A nanobody against a HicA family toxin, mutation by mutation

A leucine in a surface loop stood out at this site, a hydrophobic side chain with mostly polar and charged neighbors. It belonged to the target, a bacterial HicA family toxin from a type II toxin-antitoxin system. The binder was a nanobody of 123 residues. Every structure and every effect on binding described here was a computed best guess, and none was measured.

Target sequence: MPKAVEMWLWLEFLKAQGLVYIRTHASHDIYDRPDNSLLRNITVRPNKDDEVPMTHMKTSLQTLGLQMKDFTEWQKQRGKGNKKKKVVQPEKKATDSE

Starting nanobody: QVQLVESGGGLVQAGGSLRLSCAASESISSFYAVGWFRQAPGPEREFVATISLSTGRTYYRNSVKGRFTISRDNAKNTVYLQMNNMKPEDTAVYYCAARGRDRRNPDEDKVYWGQGTQVTVSS

Folding the sequences together gives this model.
């Protein structure tokens, strides 16, 4: 049986991807990159012990350009050493202009 | 209503290139971000690329990094997706999307979608 993912762990993952709190709207916390570059904001329920629905995780991962395997690999590395955090950033180039 | 119109899709051989355009009916400076999703046969659209209109910073799906480049032309209200070294797995309907603040409800964001343009990569 796959384990349920709780909101606190999901939020840790979102922050590791560089997301920050923007505002609260309709009892949900809204997260985005600091430059407002997500095509959809990602919402987080305030109860840290709530289970994250699988469809919400998949939709949010799609918005980030990631797959479920990116979350599970991050979680694996998180478990090996709390001091050793890797940010998964598949879509960024070093320098861009236009 | 804001309208987004995609163009530049078509048939290309593997290894070839296409340039998609997304023209907006309003100034693109009114959006936070503009980008591209794609949908192959199947239920889900997948993220391809986005550009922040405040910083110019770009973000890409890992599988297109180094092959695709998103850019903008504010004077033409247009965002481009240059797709190089195309592969059969890039075959999809490509959708332009733009995110901005809803002026009528300023605490809400609004996402606008184009109708899509077909891109087919033959092997």

Residues are numbered sequentially along each chain, without an antibody numbering scheme. The leucine was the target's Leu39, and the nanobody's Phe37, Thr50 and Arg99 lay against it at the start. Earlier in the same target loop, Asp35, Asn36 and Ser37 met CDR1 and CDR2, while CDR3 reached the target's Arg23, Asp32 and Asn41. Each step mutated the working design, meaning the best nanobody so far, and was compared with it.

The first step, Y32F/S52D/Y59F, seemed in the prediction to hurt binding, and no reliable complex emerged. The nanobody's Tyr32 had rested on the target's Asn36, while Ser52 and Tyr59 in CDR2 had hydrogen bonded to the target's Asp35. Phenylalanine lacks tyrosine's hydroxyl, and Asp52 would put one carboxylate beside another. Either could have contributed, and the starting design was kept.

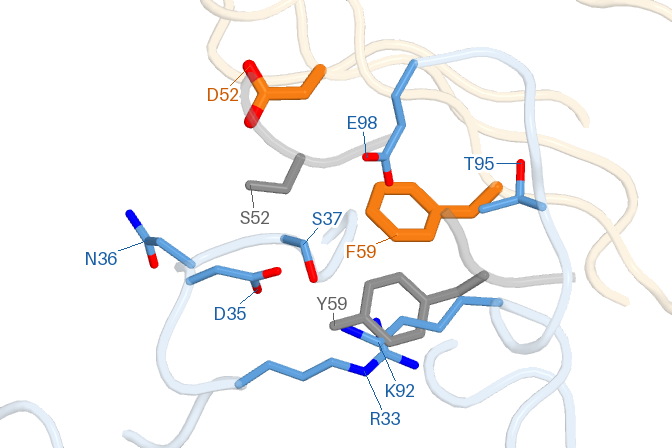
Y59F and S52D near the target's Arg33, Asp35 and Ser37, with old side chains gray, new ones orange and target residues blue. These views use one predicted model apiece and draw its polar contacts as dashes; the description keeps to bonds found in a majority of the models.

With G35V, in CDR1, the predicted affinity improved. Glycine, having no side chain, had only grazed the target's Leu39, whereas valine packed against it. The pose shifted, bringing the nanobody's Ala97 and Val111 onto Leu39 too, and its Asp107 gained a salt bridge with the target's Arg23. Better burial of the leucine was a plausible cause. This variant became the working design.

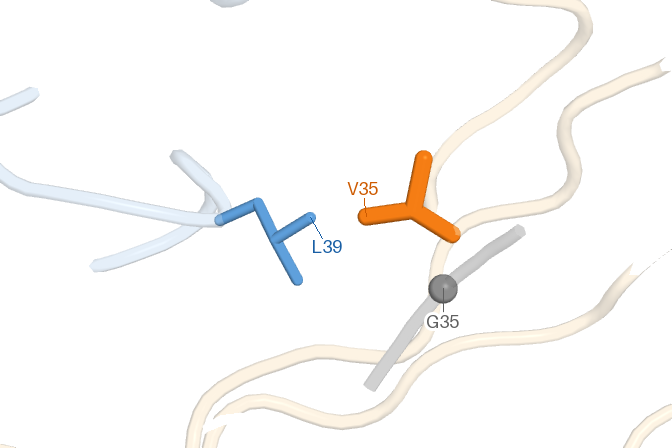
G35V beside the target's Leu39.

Bearing S52E/T55P/D107E, the nanobody was predicted to bind much less strongly, with no dependable pose, and the mutations were dropped. Ser52 and Thr55 had both touched the target's Asp35, which glutamate might repel and to which proline could donate no hydrogen bond. Glu107 kept the charge that had paired with the target's Arg23, but on a longer side chain.

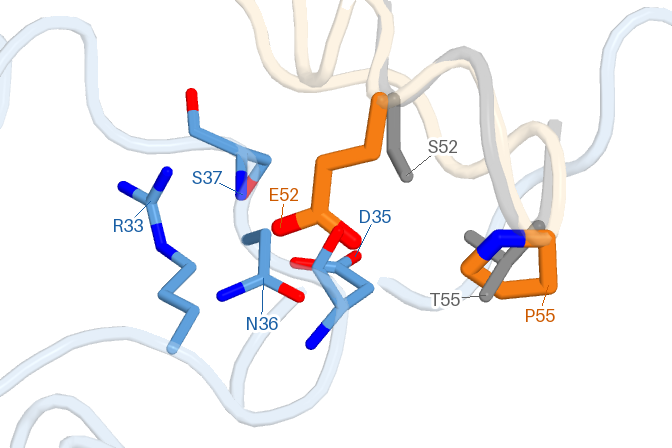
S52E and T55P near the target's Asp35 and Ser37, with the variant overlaid on the working design's pose.

The computed outcome for R57D/T58I/D107L was strongly negative for binding, so the working design stood. Arg57 in CDR2 had sat near Lys92 in the target's tail, making a charge reversal look reasonable, and Thr58 had bonded backbone to backbone with the target's Lys93. Leu107, however, could not keep aspartate's bonds to the target's Arg23 and His25. Without a trustworthy model of the complex, these effects could not be separated.

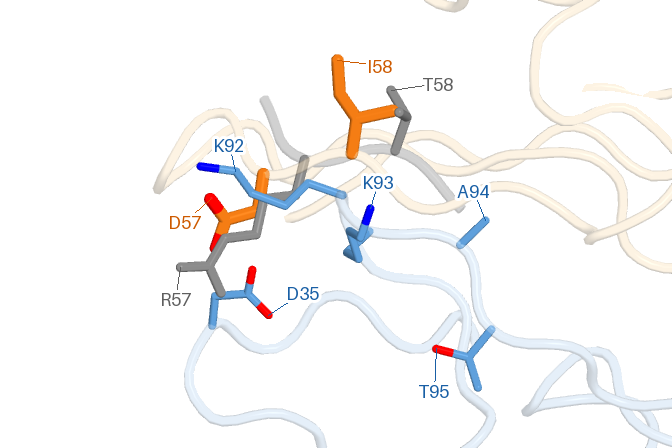
T58I and R57D near the target's Asp35, Lys92 and Lys93.

Taken as a whole, Y32F/R57K/Y59E was expected to bind far less tightly than the working design. It found no convincing pose and was discarded. The mutations at 32 and 57 were conservative, but Glu59 replaced a ring that had lain on the target's Arg33 and Ser37, and it offered a negative charge where the target's Asp35 had accepted a hydrogen bond.

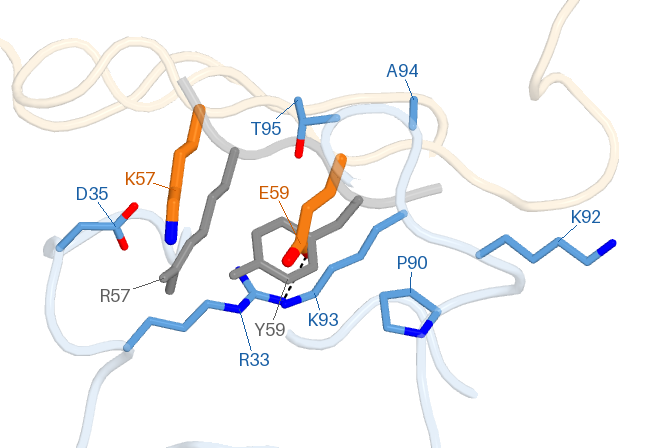
Y59E and R57K near the target's Arg33, Asp35 and Lys92.

The modelled effect of V111I, in CDR3, left binding comparable to that of the working design. Valine had touched the target's Leu39 and Arg40, and isoleucine kept only the leucine contact. The extra carbon apparently fitted without adding anything useful, so Val111 stayed.

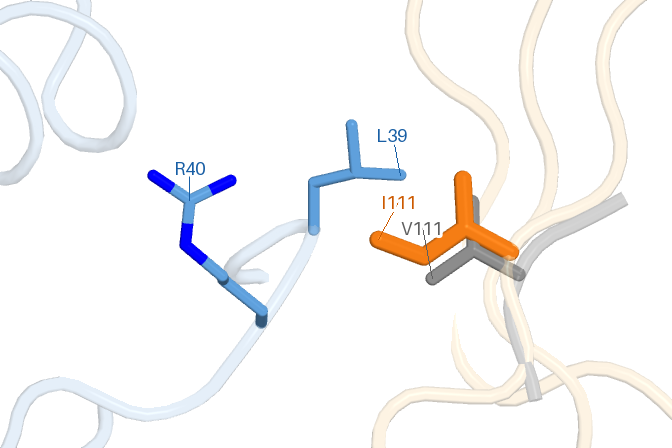
V111I beside the target's Leu39 and Arg40.

The next step, Y59L, appeared from the calculation to hurt binding and was not kept. The complex could no longer be modelled with confidence. Leucine offered neither the flat ring that had covered the target's Arg33 and Ser37 nor the hydroxyl that had reached its Asp35. This lone mutation suggested that the tyrosine mattered in itself, consistent with the earlier variants carrying phenylalanine or glutamate there.

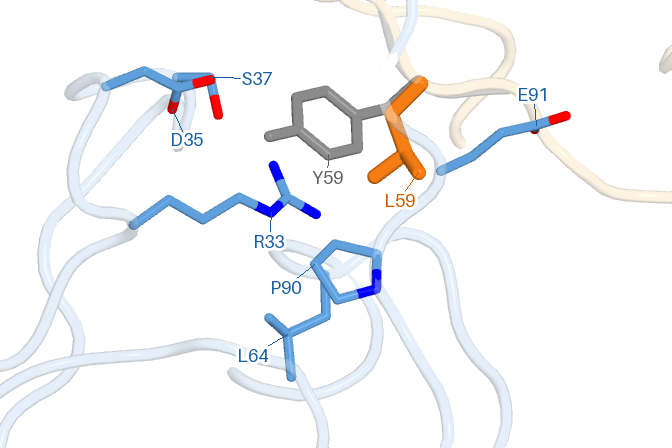
Y59L near the target's Arg33, Asp35 and Ser37, with the variant overlaid on the working design's pose.

For V35T/S52R/P106S, the predicted affinity was badly compromised, with no credible pose, and nothing was carried forward. Thr35 made a contact with the target's Leu39 more polar, and Ser106 loosened a CDR3 position whose backbone had bonded to the target's Arg23. Arg52 had a charge suited to the target's Asp35, but may have been too long for the space serine had occupied.

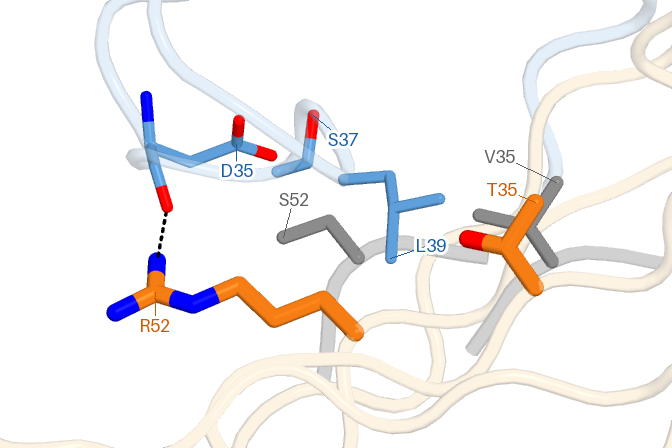
S52R and V35T near the target's Asp35, Ser37 and Leu39.

Carrying R99V, the nanobody was computed to bind less strongly, and its placement became uncertain. Arg99 in CDR3 had formed a salt bridge with the target's Asp32 and hydrogen bonds to Asn41 and the backbone of Asn36 and Leu38, while also lying against Leu39. A short, nonpolar valine could make none of those polar links, which probably explained the loss. The arginine was retained.

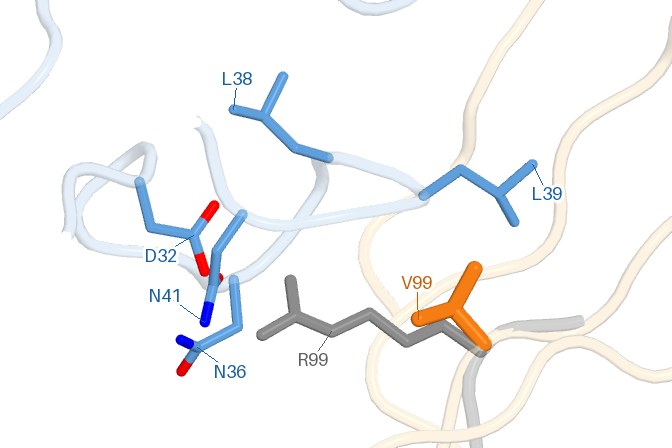
R99V among the target's Asp32, Asn36, Leu39 and Asn41, with the variant overlaid on the working design's pose.

Against the working design, Y32F/V35M/A98D was calculated to be very unfavorable for binding. It gave no reliable complex and was set aside. Val35 had packed against the target's Leu39 and Ala98 had just brushed it, so methionine may have crowded the leucine while aspartate brought a charge close to it. Phe32 had again come with other mutations, leaving its own effect unknown.

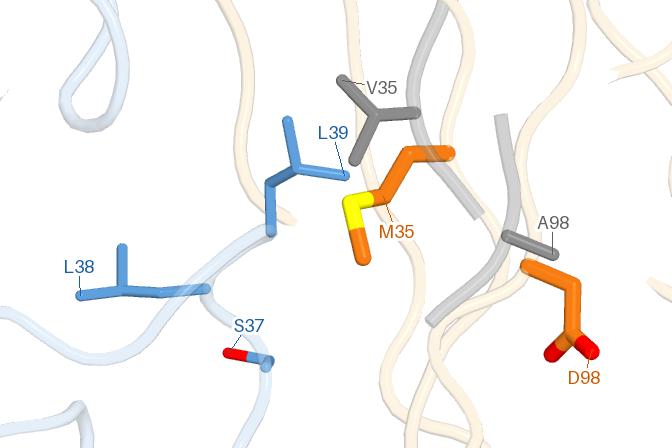
V35M and A98D near the target's Leu38 and Leu39.

The T50V/G56R/R99F variant, by the prediction, might well have bound as tightly as the working design, but it did so in a different pose. Phe99 lay on the target's Val20, giving up arginine's polar network. Val50 met the target's Pro34, where threonine had skimmed Ser37, and Arg56 found no lasting partner, where glycine had bonded to the backbone of the target's Thr95. The tie therefore did not show that phenylalanine could do arginine's job, and the working design was unchanged.

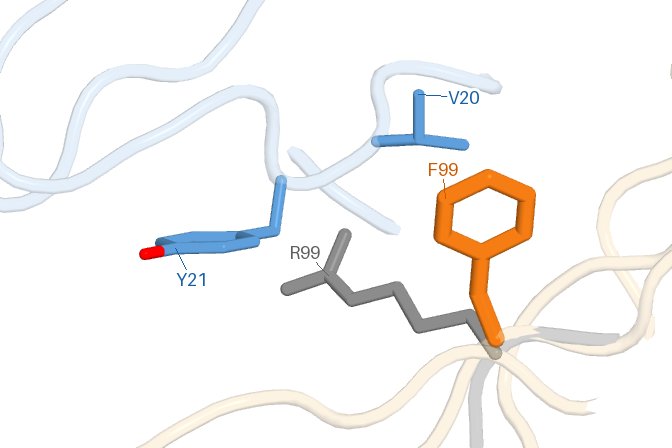
R99F near the target's Val20 and Tyr21, with the working design overlaid on the variant's pose.

The effect of D109Y, in CDR3, was a large improvement in predicted binding. Asp109 had held no consistent contact in the working design. Tyrosine packed against the target's Arg40 and Asn41 and hydrogen bonded to the Asn41 backbone, probably because its ring could cover surface beyond aspartate's reach. Other contacts rearranged, and the nanobody's Asp107 exchanged its salt bridge with the target's Arg23 for a backbone hydrogen bond. Tyr109 joined Val35 in the working design.

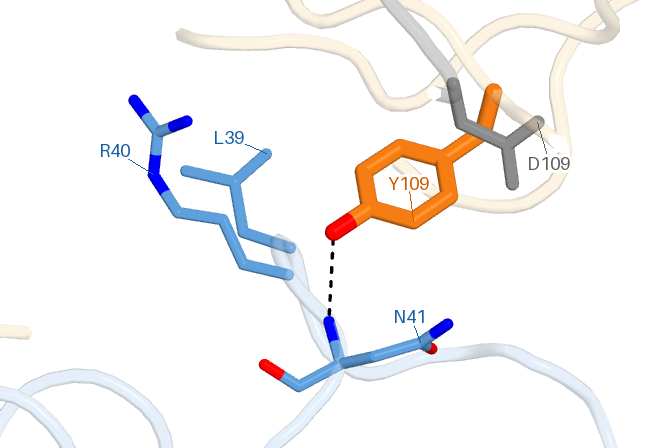
D109Y beside the target's Leu39, Arg40 and Asn41.

In the calculation, R99T seemed to hurt binding severely, leaving no dependable pose, and it was rejected. Threonine was polar, but uncharged and presumably too short to span the target's Asp32, Asn36, Leu38 and Asn41 as arginine had. Even with Tyr109 present, this pose appeared to depend on Arg99.

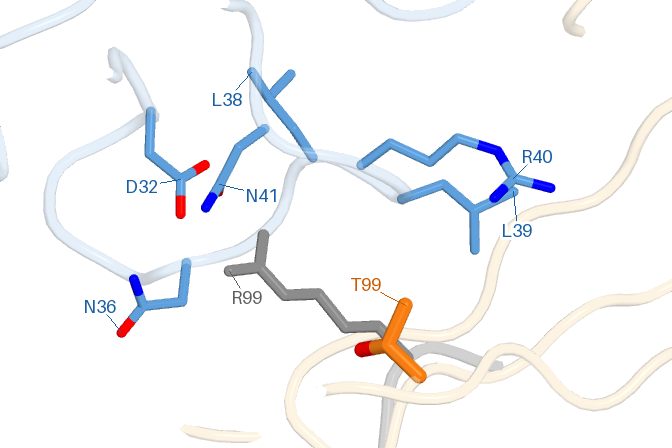
R99T among the target's Asp32, Asn36, Leu38 and Asn41, with the variant overlaid on the working design's pose.

With A97T/E108L/V111T, the predicted affinity fell sharply, and the working design stayed. The nanobody's Ala97 and Val111 had both touched the target's Leu39, so the threonines changed bulk and polarity around it, with Val35 still nearby. Glu108 had lacked a steady partner. No convincing complex was obtained, and the old contacts did not identify a cause.

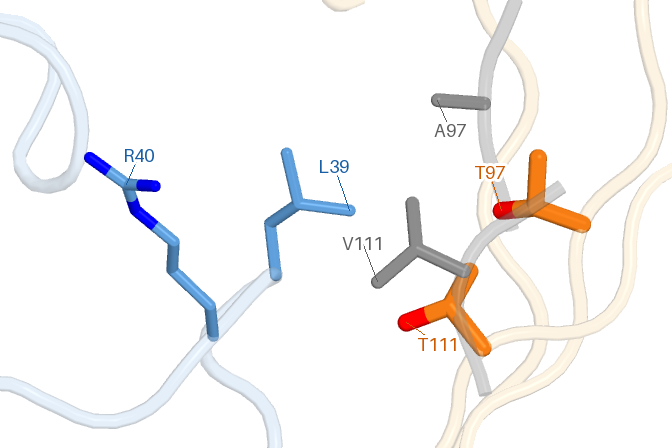
V111T and A97T beside the target's Leu39 and Arg40.

Bearing R57K/R99L/D107N, the nanobody was expected to bind far more weakly and could not be placed reliably, so the set was dropped. Arg57 had hardly reached the target's Asp35, and Asp107 had touched its Arg23, hydrogen bonding through the backbone. Leu99 was the likeliest suspect, since it gave up the salt bridge to the target's Asp32, although this step did not isolate it.

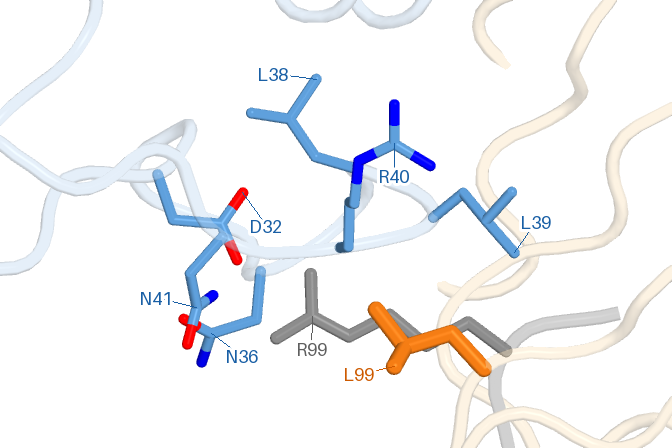
R99L among the target's Asp32, Leu39 and Asn41.

The computed result for G56P/A97V/R99Y was strongly negative for binding, with no trustworthy pose, and these mutations were also left behind. Gly56 had made no lasting contact, though proline could have strained CDR2. Val97 added bulk next to the target's Leu39, and Tyr99 lacked the positive charge that had paired with the target's Asp32.

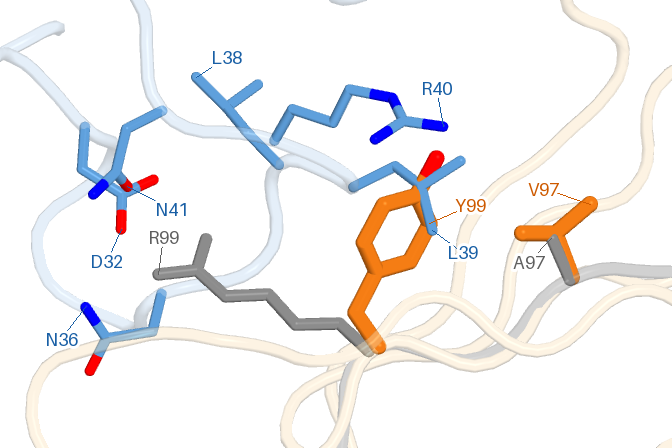
R99Y and A97V near the target's Asp32, Leu39 and Asn41, with the variant overlaid on the working design's pose.

Taken together, V35G/A97T/V111T made a variant that was predicted to bind more tightly, and it became the working design. The restored Gly35 only grazed the target's Leu39, while Thr97 packed against it and Thr111 hydrogen bonded to its backbone. As the pose shifted, framework Phe37 reached the target's Arg40, Phe47 met Leu39 and Thr50 bonded to the Ser37 backbone. Some bonds were lost, including one from Arg99 to the target's Asn36.

The same threonines had fared badly alongside Val35 and Leu108. Removing the valine may have made room for them, but keeping Glu108 could also have explained the difference.

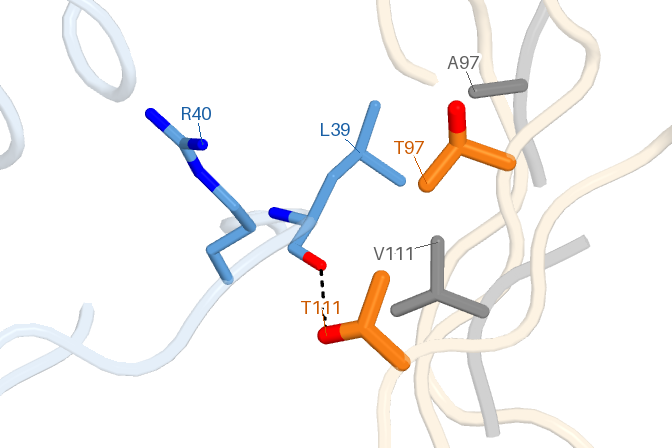
V111T and A97T next to the target's Leu39 and Arg40.

The modelled effect of T97E was greatly reduced binding, with no credible complex. Threonine had fitted against the target's Leu39, where glutamate would probably have buried a longer, charged side chain on a hydrophobic surface. Thr97 was kept.

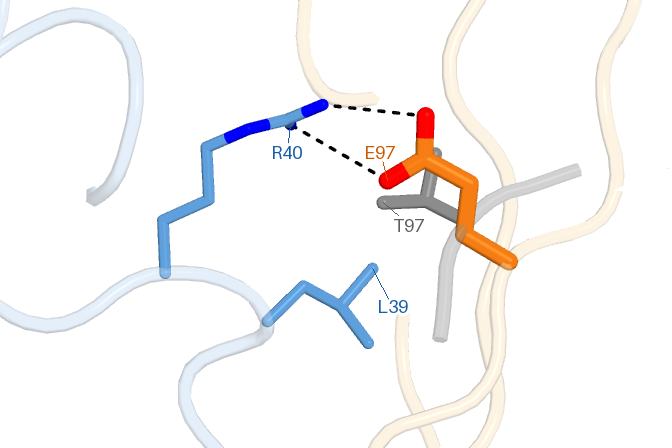
T97E beside the target's Leu39 and Arg40.

The step T50M/S52N/R57N appeared in the prediction to hurt binding badly, gave no reliable pose and was not adopted. The nanobody's Thr50 and Ser52 had hydrogen bonded to the backbone of the target's Ser37 and Asp35, respectively, while Arg57 had been marginal. Methionine lacks a hydroxyl and asparagine is larger than serine, so both could have disturbed this close fit.

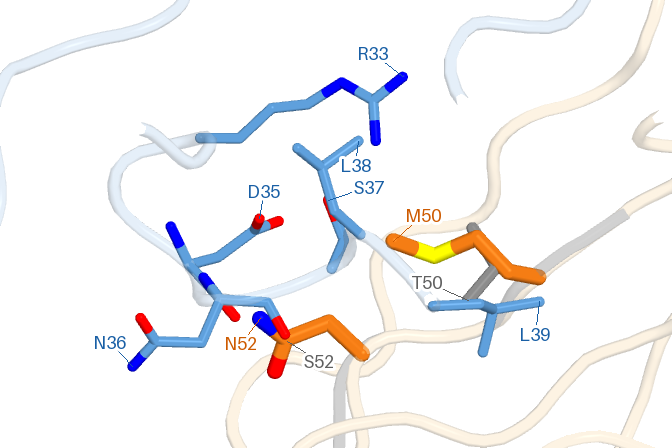
T50M and S52N along the target's Asp35, Ser37 and Leu39, with the variant overlaid on the working design's pose.

The best design overall carried A97T/D109Y/V111T, with position 35 back at glycine. Its interface was modelled with confidence, and its predicted binding was far better than at the start.

Final nanobody: QVQLVESGGGLVQAGGSLRLSCAASESISSFYAVGWFRQAPGPEREFVATISLSTGRTYYRNSVKGRFTISRDNAKNTVYLQMNNMKPEDTAVYYCTARGRDRRNPDEYKTYWGQGTQVTVSS

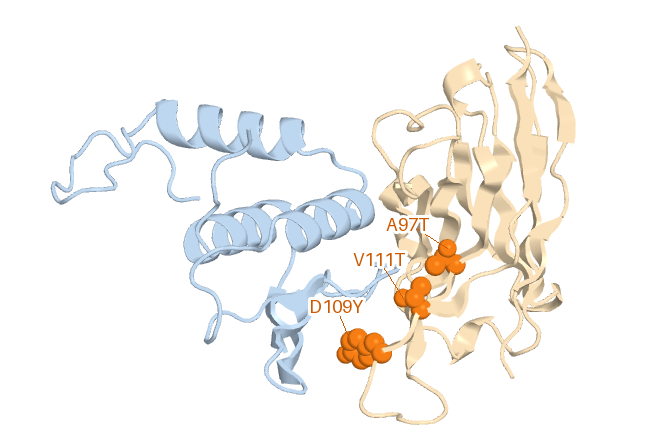
The whole final complex, with the target pale blue, the nanobody pale orange and side chains that differ from the start as orange spheres.

The predictions favored a nanobody that gripped the target's loop from Asp32 to Asn41. Around the target's Leu39, they favored a snug, uncharged pocket made by Phe37, Phe47, Thr50 and Thr97, with Thr111 bonding to the leucine's backbone. Valine at 35 helped beside Ala97 and Val111, while glycine accompanied the threonines, so these positions were best judged together. Along the target's Asp35 and Ser37, the preference was for small hydroxyl side chains at 50, 52 and 55 and tyrosine at 59, though only the tyrosine was tested alone.

In CDR3, the predictions favored Arg99 to link the target's Asp32 and Asn41. They also favored Tyr109, the largest computed gain from a single mutation, which finally rested on the target's Ile30 and Asn41. At the rim, the nanobody's Asp107 and Glu108 met the target's Arg23 and His25, and its framework reached Gln62 and Thr63. The models argued against shortening or neutralizing Arg99 in this pose and against placing a charge on the target's Leu39. Less certainly, because the evidence came from combined mutations, they also discouraged acidic or bulky replacements facing the target's Asp35.